Mutational analysis of a minibinder against a LytTR family regulator

The target is a LytTR family transcriptional regulator from Spirochaetales, or possibly one domain of it.

Target sequence: MQTQIRIEKCERPYCVIHTSEETEGIKTIVEKISMMDESGHKAVITGWDGDYCIQVKQQNILRVYSLDKKVYLECEGEEEPLLLKLRLYEFEELAGRCGWTDFIRISNTDIVNLSKVEKFDMSLSGVVKVNYGNGRFAIVSRRYMNKIKSQILMTRK

Starting minibinder sequence: SRRRIIRTALETFYRDLQTTSWEEAWDAFWFSVVRHVTRGQLTTSDVDFLFKEANEIVAELRQ

Modelled complex:
């Protein structure tokens, strides 16, 4: 396949495939490109609703958490969590490789997306809560408190 | 049943502080609270009360 870069005024990059026939190969290429961000990094992850496979844009993930030896994605636009077929540390490694820099580990069981956090609740009891503005929240564990306070100060500006 | 969850968590924490390291007792307590929150069984007020009471237990045992 021939490729070229055309430099012109636009709000965001886009791609057009000129083809005489919409083959399965061309469809596959389009699908792979649509899963990438403007830096060429993976921008989606697969979540599972039973047997249904759902592609989730990383910026729509609120929280990644473990419960009863399973890992879940809590997502905008989904009322129920989606099953993630990765361990929490594997998600952290994937996020690092993909340049998803807003995900931060807040406990042994929880990773939150800082871009989706509405506020941090710093109670007098010494517990920090992460609020998403929809009645859902997560708890920062004691062991993670100093790390998270540093990150909170960096993002509050 | 939230009252039972809260009472059980605090009673278990008190016992664990006397039978294990305090680090282990706190880890178990945090894990239990997180699990109940994830299951939707505790409100933010319940969590604040739990940690307030847990801190008072620790303060009493340090005397």
């Amino acid at each position: 396949m021939q490729t070229q870069i055309r430099i012109e005024k636009c709000e965001r990059p886009y791609c057009v495939i000129h083809t005489s026939e919409e083959t399965e190969g061309i469809k596959t290429i389009v699908e792979k490109i649509s899963m990438m961000d403007e830096s060429g990094h993976k921008a989606v992850i697969t979540g599972w609703d039973g047997d249904y496979c759902i592609q989730v844009k990383q910026q729509n993930i609120l929280r990644v958490y473990s419960l009863d030896k399973k890992v879940y994605l809590e997502c905008e636009g989904e009322e129920e969590p989606l099953l993630l077929k990765l361990r929490l540390y594997e998600f952290e490694e994937l996020a690092g490789r993909c340049g998803w820099t807003d995900f931060i580990r807040i406990s042994n069981t929880d990773i939150v997306n800082l871009s989706k956090v509405e506020k941090f609740d710093m109670s007098l009891s010494g517990v920090v809560k992460v609020n998403y503005g929809n009645g859902r929240f997560a708890i920062v564990s004691r062991r993670y408190m100093n790390k998270i306070k540093s990150q909170i100060l960096m993002t509050r500006k | 049943s939230r009252r039972r969850i809260i009472r059980t968590a605090l009673e278990t924490f008190y016992r664990d502080l006397q039978t294990t390291s305090w680090e282990e007792a706190w880890d178990a307590f945090w894990f239990s609270v997180v699990r109940h929150v994830t299951r939707g069984q505790l409100t933010t007020s319940d969590v604040d009360f739990l940690f307030k009471e847990a801190n008072e237990i620790v303060a009493e045992l340090r005397q």

All structures and effects on binding described here are computed predictions, which only experiments could confirm.

Trial 1. The mutations D27Y and V37H, both in the binder's second helix, give a variant that ranks worse than the starting design. Binder Asp27 originally forms a salt bridge with target Arg143, while Val37 rests against target Phe137 and Ile139. Tyrosine removes the negative charge, and histidine brings a larger, more polar group to a hydrophobic surface. Either could be harmful, but the variant cannot be placed reliably on the target. The starting design remains the parent, meaning the best design so far, on which the next trial is built.

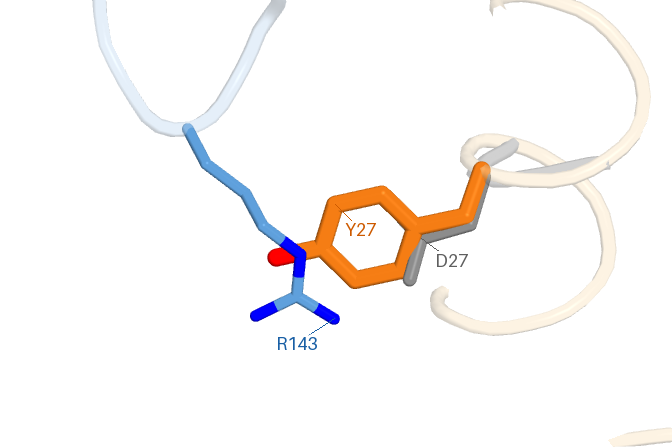
D27Y near target Arg143, with the variant overlaid on the parent's pose; in the close-ups the old side chain is gray, the new one orange and the target's residues blue. These views use one predicted model apiece and draw its polar contacts as dashes; the description keeps to bonds found in a majority of the models.

Trial 2. Combining D27E with R35E also ranks worse. Glutamate keeps the charge that pairs binder Asp27 with target Arg143 but carries it one carbon farther out. The second mutation reverses the charge of binder Arg35, which lies against target Leu67. With no dependable model of the new complex, the two effects cannot be separated, and neither mutation is kept.

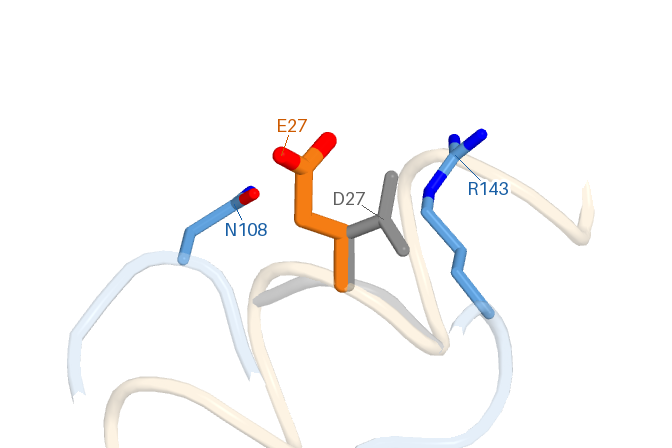
D27E overlaid on the parent's pose, with target Asn108 and Arg143.

Trial 3. D48E and F51L, in the third helix, together rank worse than the parent. Binder Asp48 forms a salt bridge with target Lys129, and Phe51 covers target Val127. The mutations preserve charge and hydrophobicity respectively, so length or shape may matter at one or both sites. The variant's position on the target is too uncertain to confirm this, and the parent is retained.

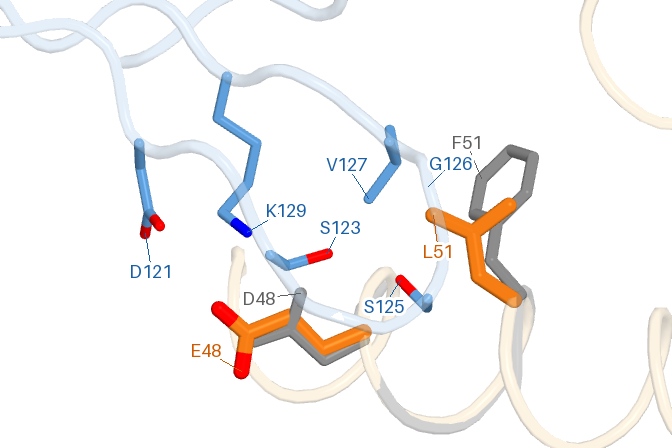
D48E and F51L superimposed on the parent's pose, with target residues including Ser125, Val127 and Lys129.

Trial 4. With W22D and F31D in the second helix, the design ranks far better. Binder position 22 has no persistent contact with the target before or after. Binder Phe31 lies against target Thr109, whereas Asp31 only grazes target Ser141. Nearby, binder Trp30 gains a hydrogen bond to the backbone of target Val140 and a contact with Met145, and binder Val34 reaches target Ser141. The salt bridges from binder Glu23 and Asp27 to target Arg143 are lost, as is the hydrogen bond from binder Thr38 to target Arg63. The helix may sit more favorably, or added negative charge may suit this arginine-rich surface, but neither mutation can be credited alone. Both are carried forward.

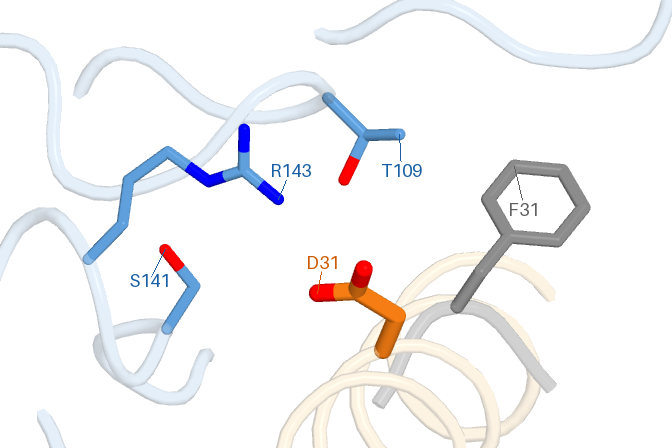
F31D with target Thr109, Ser141 and Arg143.

Trial 5. The pair W30D and V34Y ranks far worse than the new parent and is dropped. Binder Trp30 lies against target Val127, Ser141, Arg142 and Met145 and bonds to the backbone of Val140. One helical turn away, binder Val34 meets target Ile139 and Ser141. Aspartate gives up the broad indole surface, and tyrosine may be too large for the space valine occupies. Both explanations are tentative, since no reliable arrangement of the complex emerges.

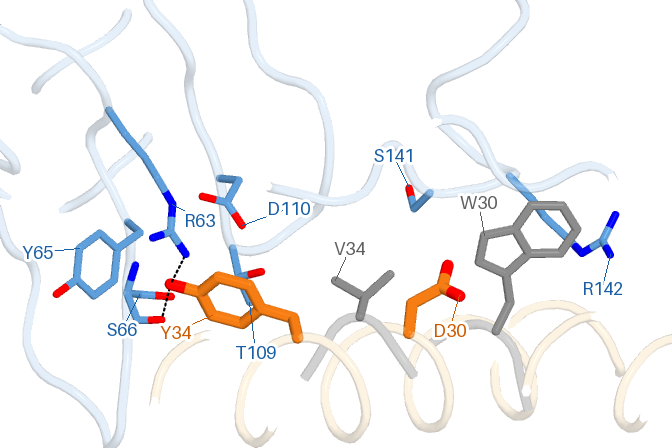
V34Y and W30D with target residues including Tyr65, Thr109, Asp110, Ser141 and Arg142.

Trial 6. T38N alone ranks far worse. In the parent, Thr38 of the second helix sits against target Tyr65 and hydrogen bonds to target Thr109 and Asp110. Asn38 keeps the bond to Asp110 and exchanges Thr109 for target Arg63, but loses the contact with Tyr65. Elsewhere, binder Thr44 trades packing for a hydrogen bond at target Lys129, and binder Asn55 bonds to the backbone of target Ser125. These polar gains apparently cannot replace the fit of threonine, which offers a methyl group as well as a hydroxyl. Thr38 stays.

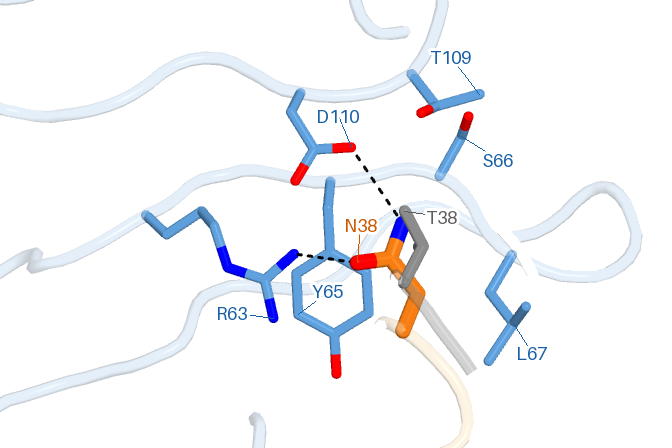
T38N with target residues including Arg63, Tyr65, Thr109 and Asp110.

Trial 7. Introducing V34T with D48W makes the design rank far worse, and neither is adopted. Threonine is close in size to binder Val34 but places a hydroxyl by target Ile139 and Ser141. Tryptophan at binder position 48 adds bulk and cannot form the salt bridge with target Lys129. That is the more drastic chemical change, but the variant has no trustworthy pose and neither mutation is tested separately.

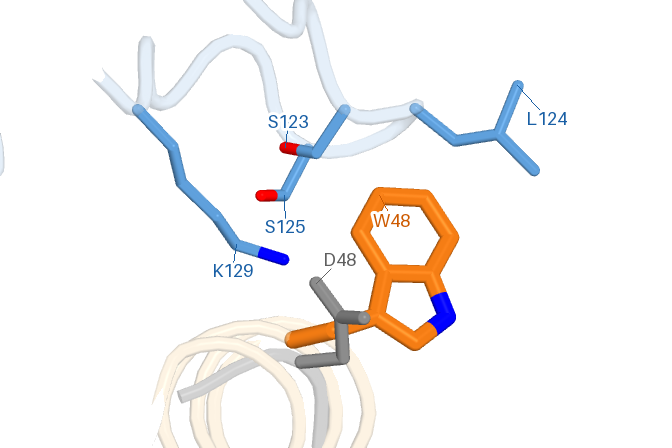
D48W overlaid on the parent's pose, with target Ser123, Leu124, Ser125 and Lys129.

Trial 8. The single mutation V34S ranks better and enters the parent. Binder Ser34 still touches target Ile139 but no longer meets Ser141. Binder Trp30 shifts from target Val127 and Arg142 toward Ser107 and Ile139, and the salt bridge of binder Asp27 moves from target Arg142 to Arg143. A small, unbranched side chain may give the second helix room to settle against the target. This reading is compatible with the tyrosine and threonine variants, although each of those carries a second mutation.

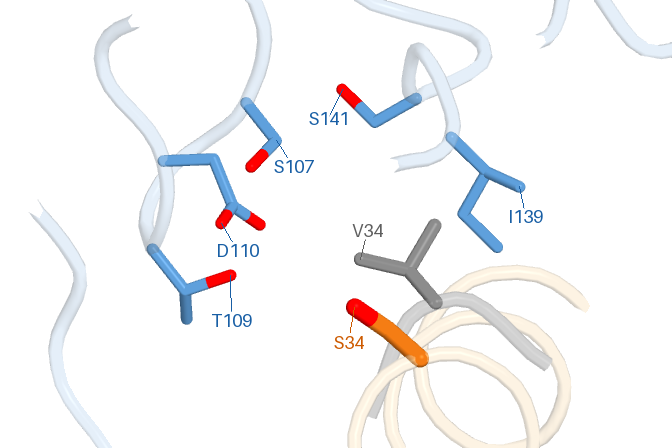
V34S with target Ser107, Thr109, Asp110, Ile139 and Ser141.

Trial 9. F51T ranks far worse than this parent. Binder Phe51 spans target Val127 and Ile139, while Thr51 touches Ser125 and Val127 and falls short of Ile139. Binder Val47 picks up contact with Ile139, but binder Trp30 moves toward target Val127 and loses Ser107 and Val140, including the backbone hydrogen bond. The phenyl ring probably both covers the hydrophobic patch and supports the packing around it, and it is retained.

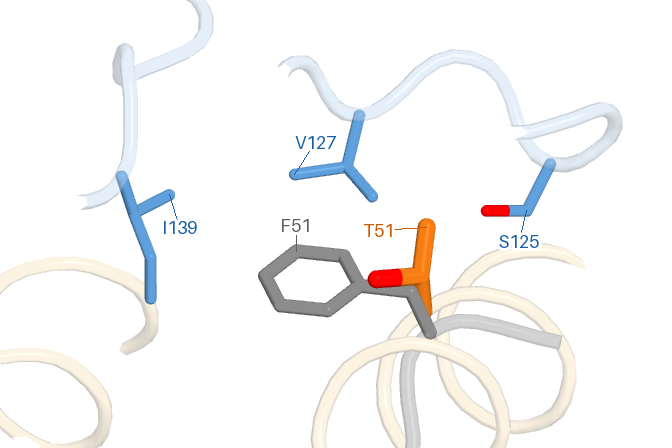
F51T with target Ser125, Val127 and Ile139.

Trial 10. A variant carrying L42A and F51E likewise ranks far worse and is set aside. Binder position 42, in the loop between the second and third helices, only brushes target Phe137 as either leucine or alanine. Binder Glu51 touches target Ser125 and Val127 and hydrogen bonds to Ser125, but loses Ile139, and binder Trp30 and Val47 rearrange as in the preceding trial. The resemblance points to the missing ring as a likely cause, though L42A may contribute.

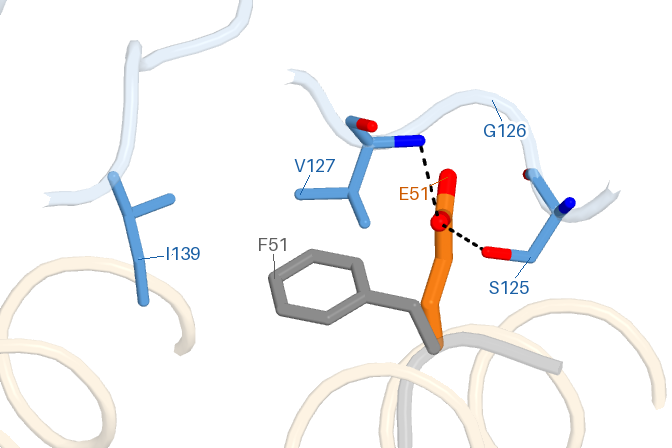
F51E with target Ser125, Gly126, Val127 and Ile139.

Trial 11. W30H with T44A ranks about level with the parent, which is kept. Binder Trp30 contacts target Ser107, Ile139, Val140 and Ser141, whereas His30 retains only Ser141 and lacks the backbone bond to Val140. Ala44, in the binder's third helix, lies against target Lys129 and Phe137 just as threonine does. Target Ile139 also loses binder Ser34 and Phe51 but gains Val47. The thinner contacts do not explain the unchanged rank, which suggests that tryptophan is dispensable in this combination.

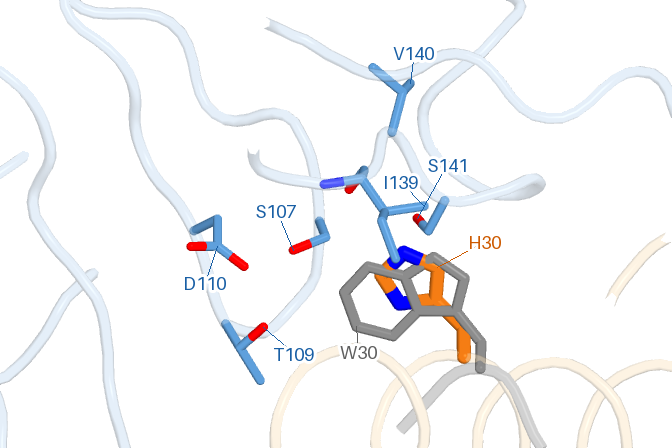
W30H with target residues including Ser107, Ile139, Val140 and Ser141.

Trial 12. After V37I, the rank is essentially unchanged. Binder Val37 touches target Phe137, and the extra carbon of isoleucine extends that contact to Ile139. At the same time, binder Val47 loses target Val127. The site appears to tolerate a slightly larger hydrophobic residue, with the gain perhaps offset by the loss, and the parent keeps valine.

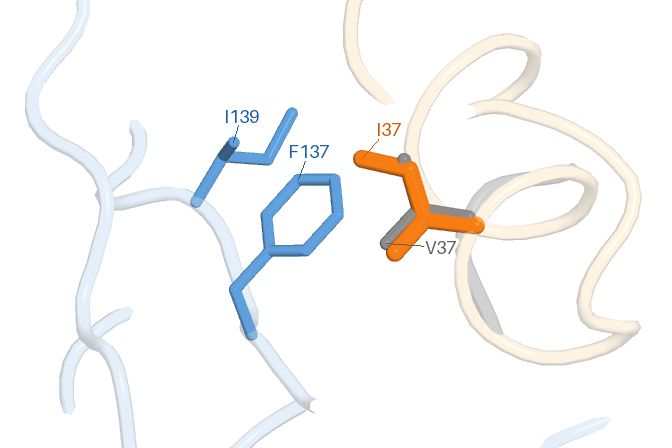
V37I with target Phe137 and Ile139.

Trial 13. V47L, in the third helix, ranks far worse and is not kept. Binder Val47 contacts both target Val127 and Phe137, but Leu47 meets only Phe137. Binder Thr44 also stops packing against target Lys129 and Phe137, hydrogen bonding to the lysine instead. In the second helix, Trp30 exchanges target Ser107 for Arg142, and Asp31 gains a hydrogen bond to target Asn108. Since both side chains are hydrophobic, the likely problem is shape, with the longer leucine disturbing how the helix lies on the target's strands.

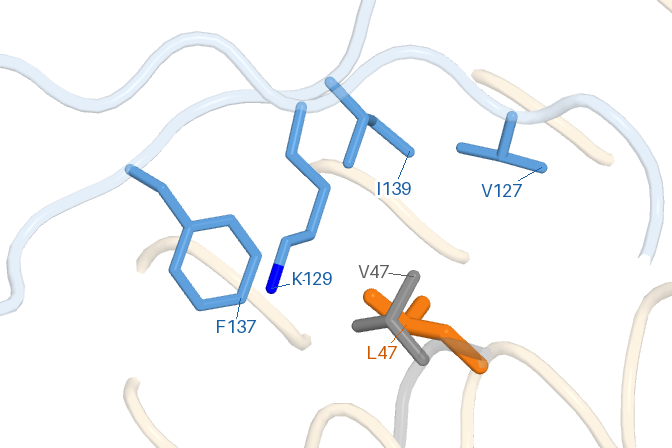
V47L with target Val127, Lys129, Phe137 and Ile139.

Trial 14. Together, E23S and T43R rank about the same as the parent. Serine at binder position 23 gives up the salt bridge with target Arg143 and finds no lasting partner. Position 43, in the binder's loop, has only marginal contact with target Phe137 as threonine or arginine. The Glu23 salt bridge thus seems to contribute little, perhaps because binder Asp27 also pairs with Arg143. Neither mutation is carried forward.

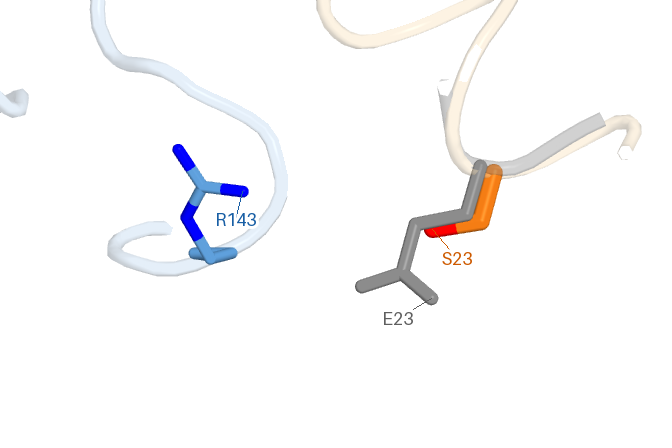
E23S with target Arg143.

Trial 15. The combination of W30E and T44A ranks better, and both mutations pass into the parent. Binder Glu30 keeps the contact with target Ser141, gives up those with Ser107, Ile139 and Val140, and hydrogen bonds to the backbone of Arg142 instead of Val140. Binder Ala44 preserves the packing against target Lys129 and Phe137. This variant differs from that of trial 11 only at position 30, so its advantage over that design belongs to glutamate. A carboxylate plausibly suits the site by accepting a backbone hydrogen bond beside target Arg142 and Arg143. The aspartate of trial 5 has the same charge, but is shorter and comes with V34Y. The separate effect of T44A is unknown.

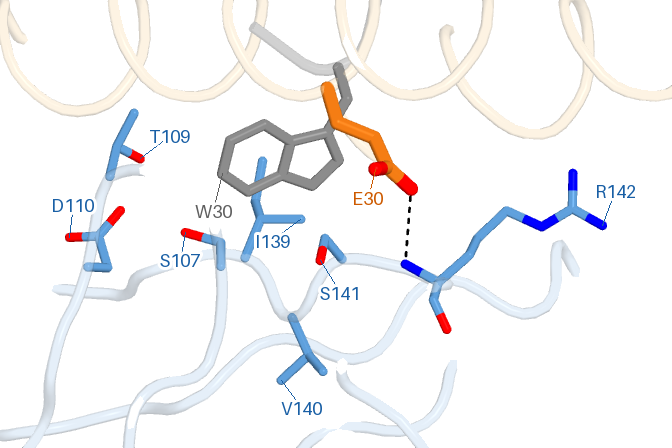
W30E with target residues including Ile139, Val140, Ser141 and Arg142.

Trial 16. With F51S, the design ranks worse than the updated parent. Binder Ser51 still touches target Val127 and adds a hydrogen bond to the backbone of Ser125, but it does not reach Ile139. Binder Asp31 gains a bond to target Asn108, while binder Glu23 loses its salt bridge with target Arg143. Again, polar contacts seem a poor exchange for the ring's hydrophobic coverage, and Phe51 remains.

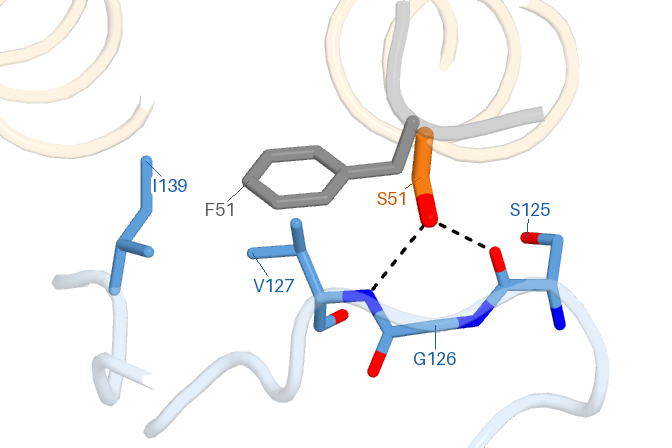
F51S with target Ser125, Gly126, Val127 and Ile139.

Trial 17. The charge reversal E30R ranks far worse, so Glu30 is retained. Binder Arg30 still meets target Ser141, but loses the backbone hydrogen bond and places its positive charge close to target Arg142. Binder Trp26 loses its contact with Arg142, and binder Val47 parts from target Val127. Repulsion between the arginines is the probable cause, in keeping with the preference for glutamate over histidine.

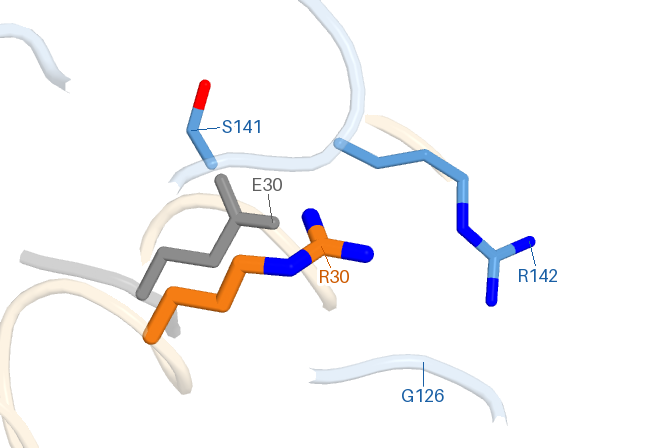
E30R with target Gly126, Ser141 and Arg142.

Trial 18. R39K makes no appreciable difference to the rank, and the parent stands. At the end of the binder's second helix, Lys39 lies against target Leu67 and forms a salt bridge with Asp68, as Arg39 does. Either long, positively charged side chain appears to serve.

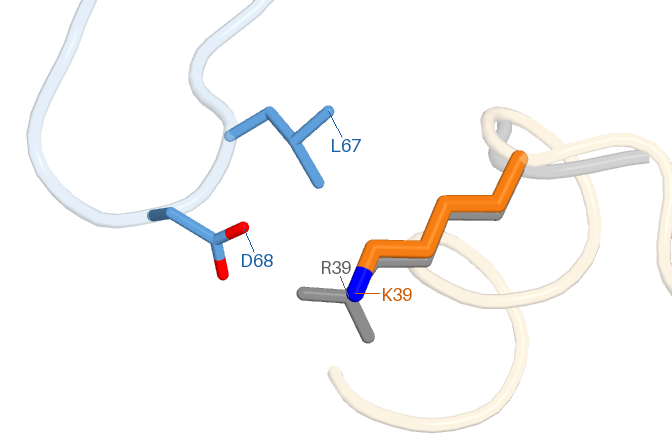
R39K with target Leu67 and Asp68.

The best design overall is that of trial 15, which carries W22D, W30E, F31D, V34S and T44A. It ranks far better than the starting design, and its interface is predicted with confidence.

Final sequence: SRRRIIRTALETFYRDLQTTSDEEAWDAFEDSVSRHVTRGQLTASDVDFLFKEANEIVAELRQ

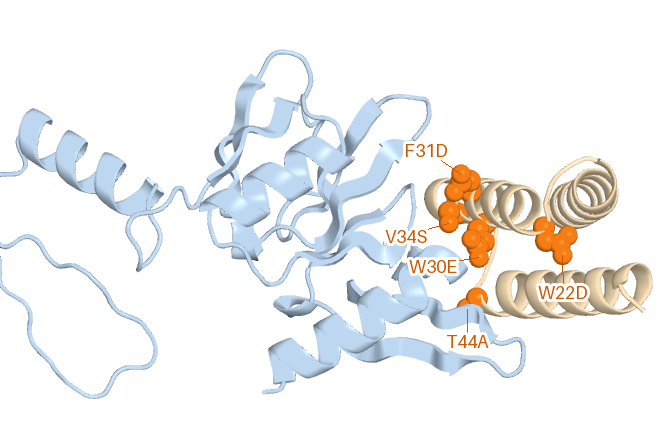
The whole final complex, with the target in pale blue, the binder in pale orange and the side chains that differ from the start as orange spheres.

The predictions favor a binder that covers the hydrophobic patch of target Val127, Phe137 and Ile139 with closely fitting side chains. Binder Phe51 and Val47 are the clearest preferences, supported by Val33, a valine or isoleucine at 37 and a small residue at 44. Facing target Ser141, Arg142 and Arg143, they favor an acidic second helix, with Glu30 bonding to the target backbone, Asp27 and the apparently less important Glu23 pairing with Arg143, and Trp26 resting against Arg142. Aspartates at binder positions 22 and 31 are favored as a pair, and serine is preferred to valine at 34. Binder Thr38 fits beside target Tyr65 and Arg63, and a basic residue at binder position 39 pairs with target Asp68. On the third helix, Asp48 pairs with target Lys129 and Asn55 bonds to the backbone of target Ser125.

The predictions disfavor arginine at binder position 30, asparagine at 38, leucine at 47 and small polar or acidic residues at 51. Several of these variants gain hydrogen bonds and still rank worse, which suggests that predicted binding to this target depends on preserving nonpolar fit and complementary charge more than on adding polar contacts.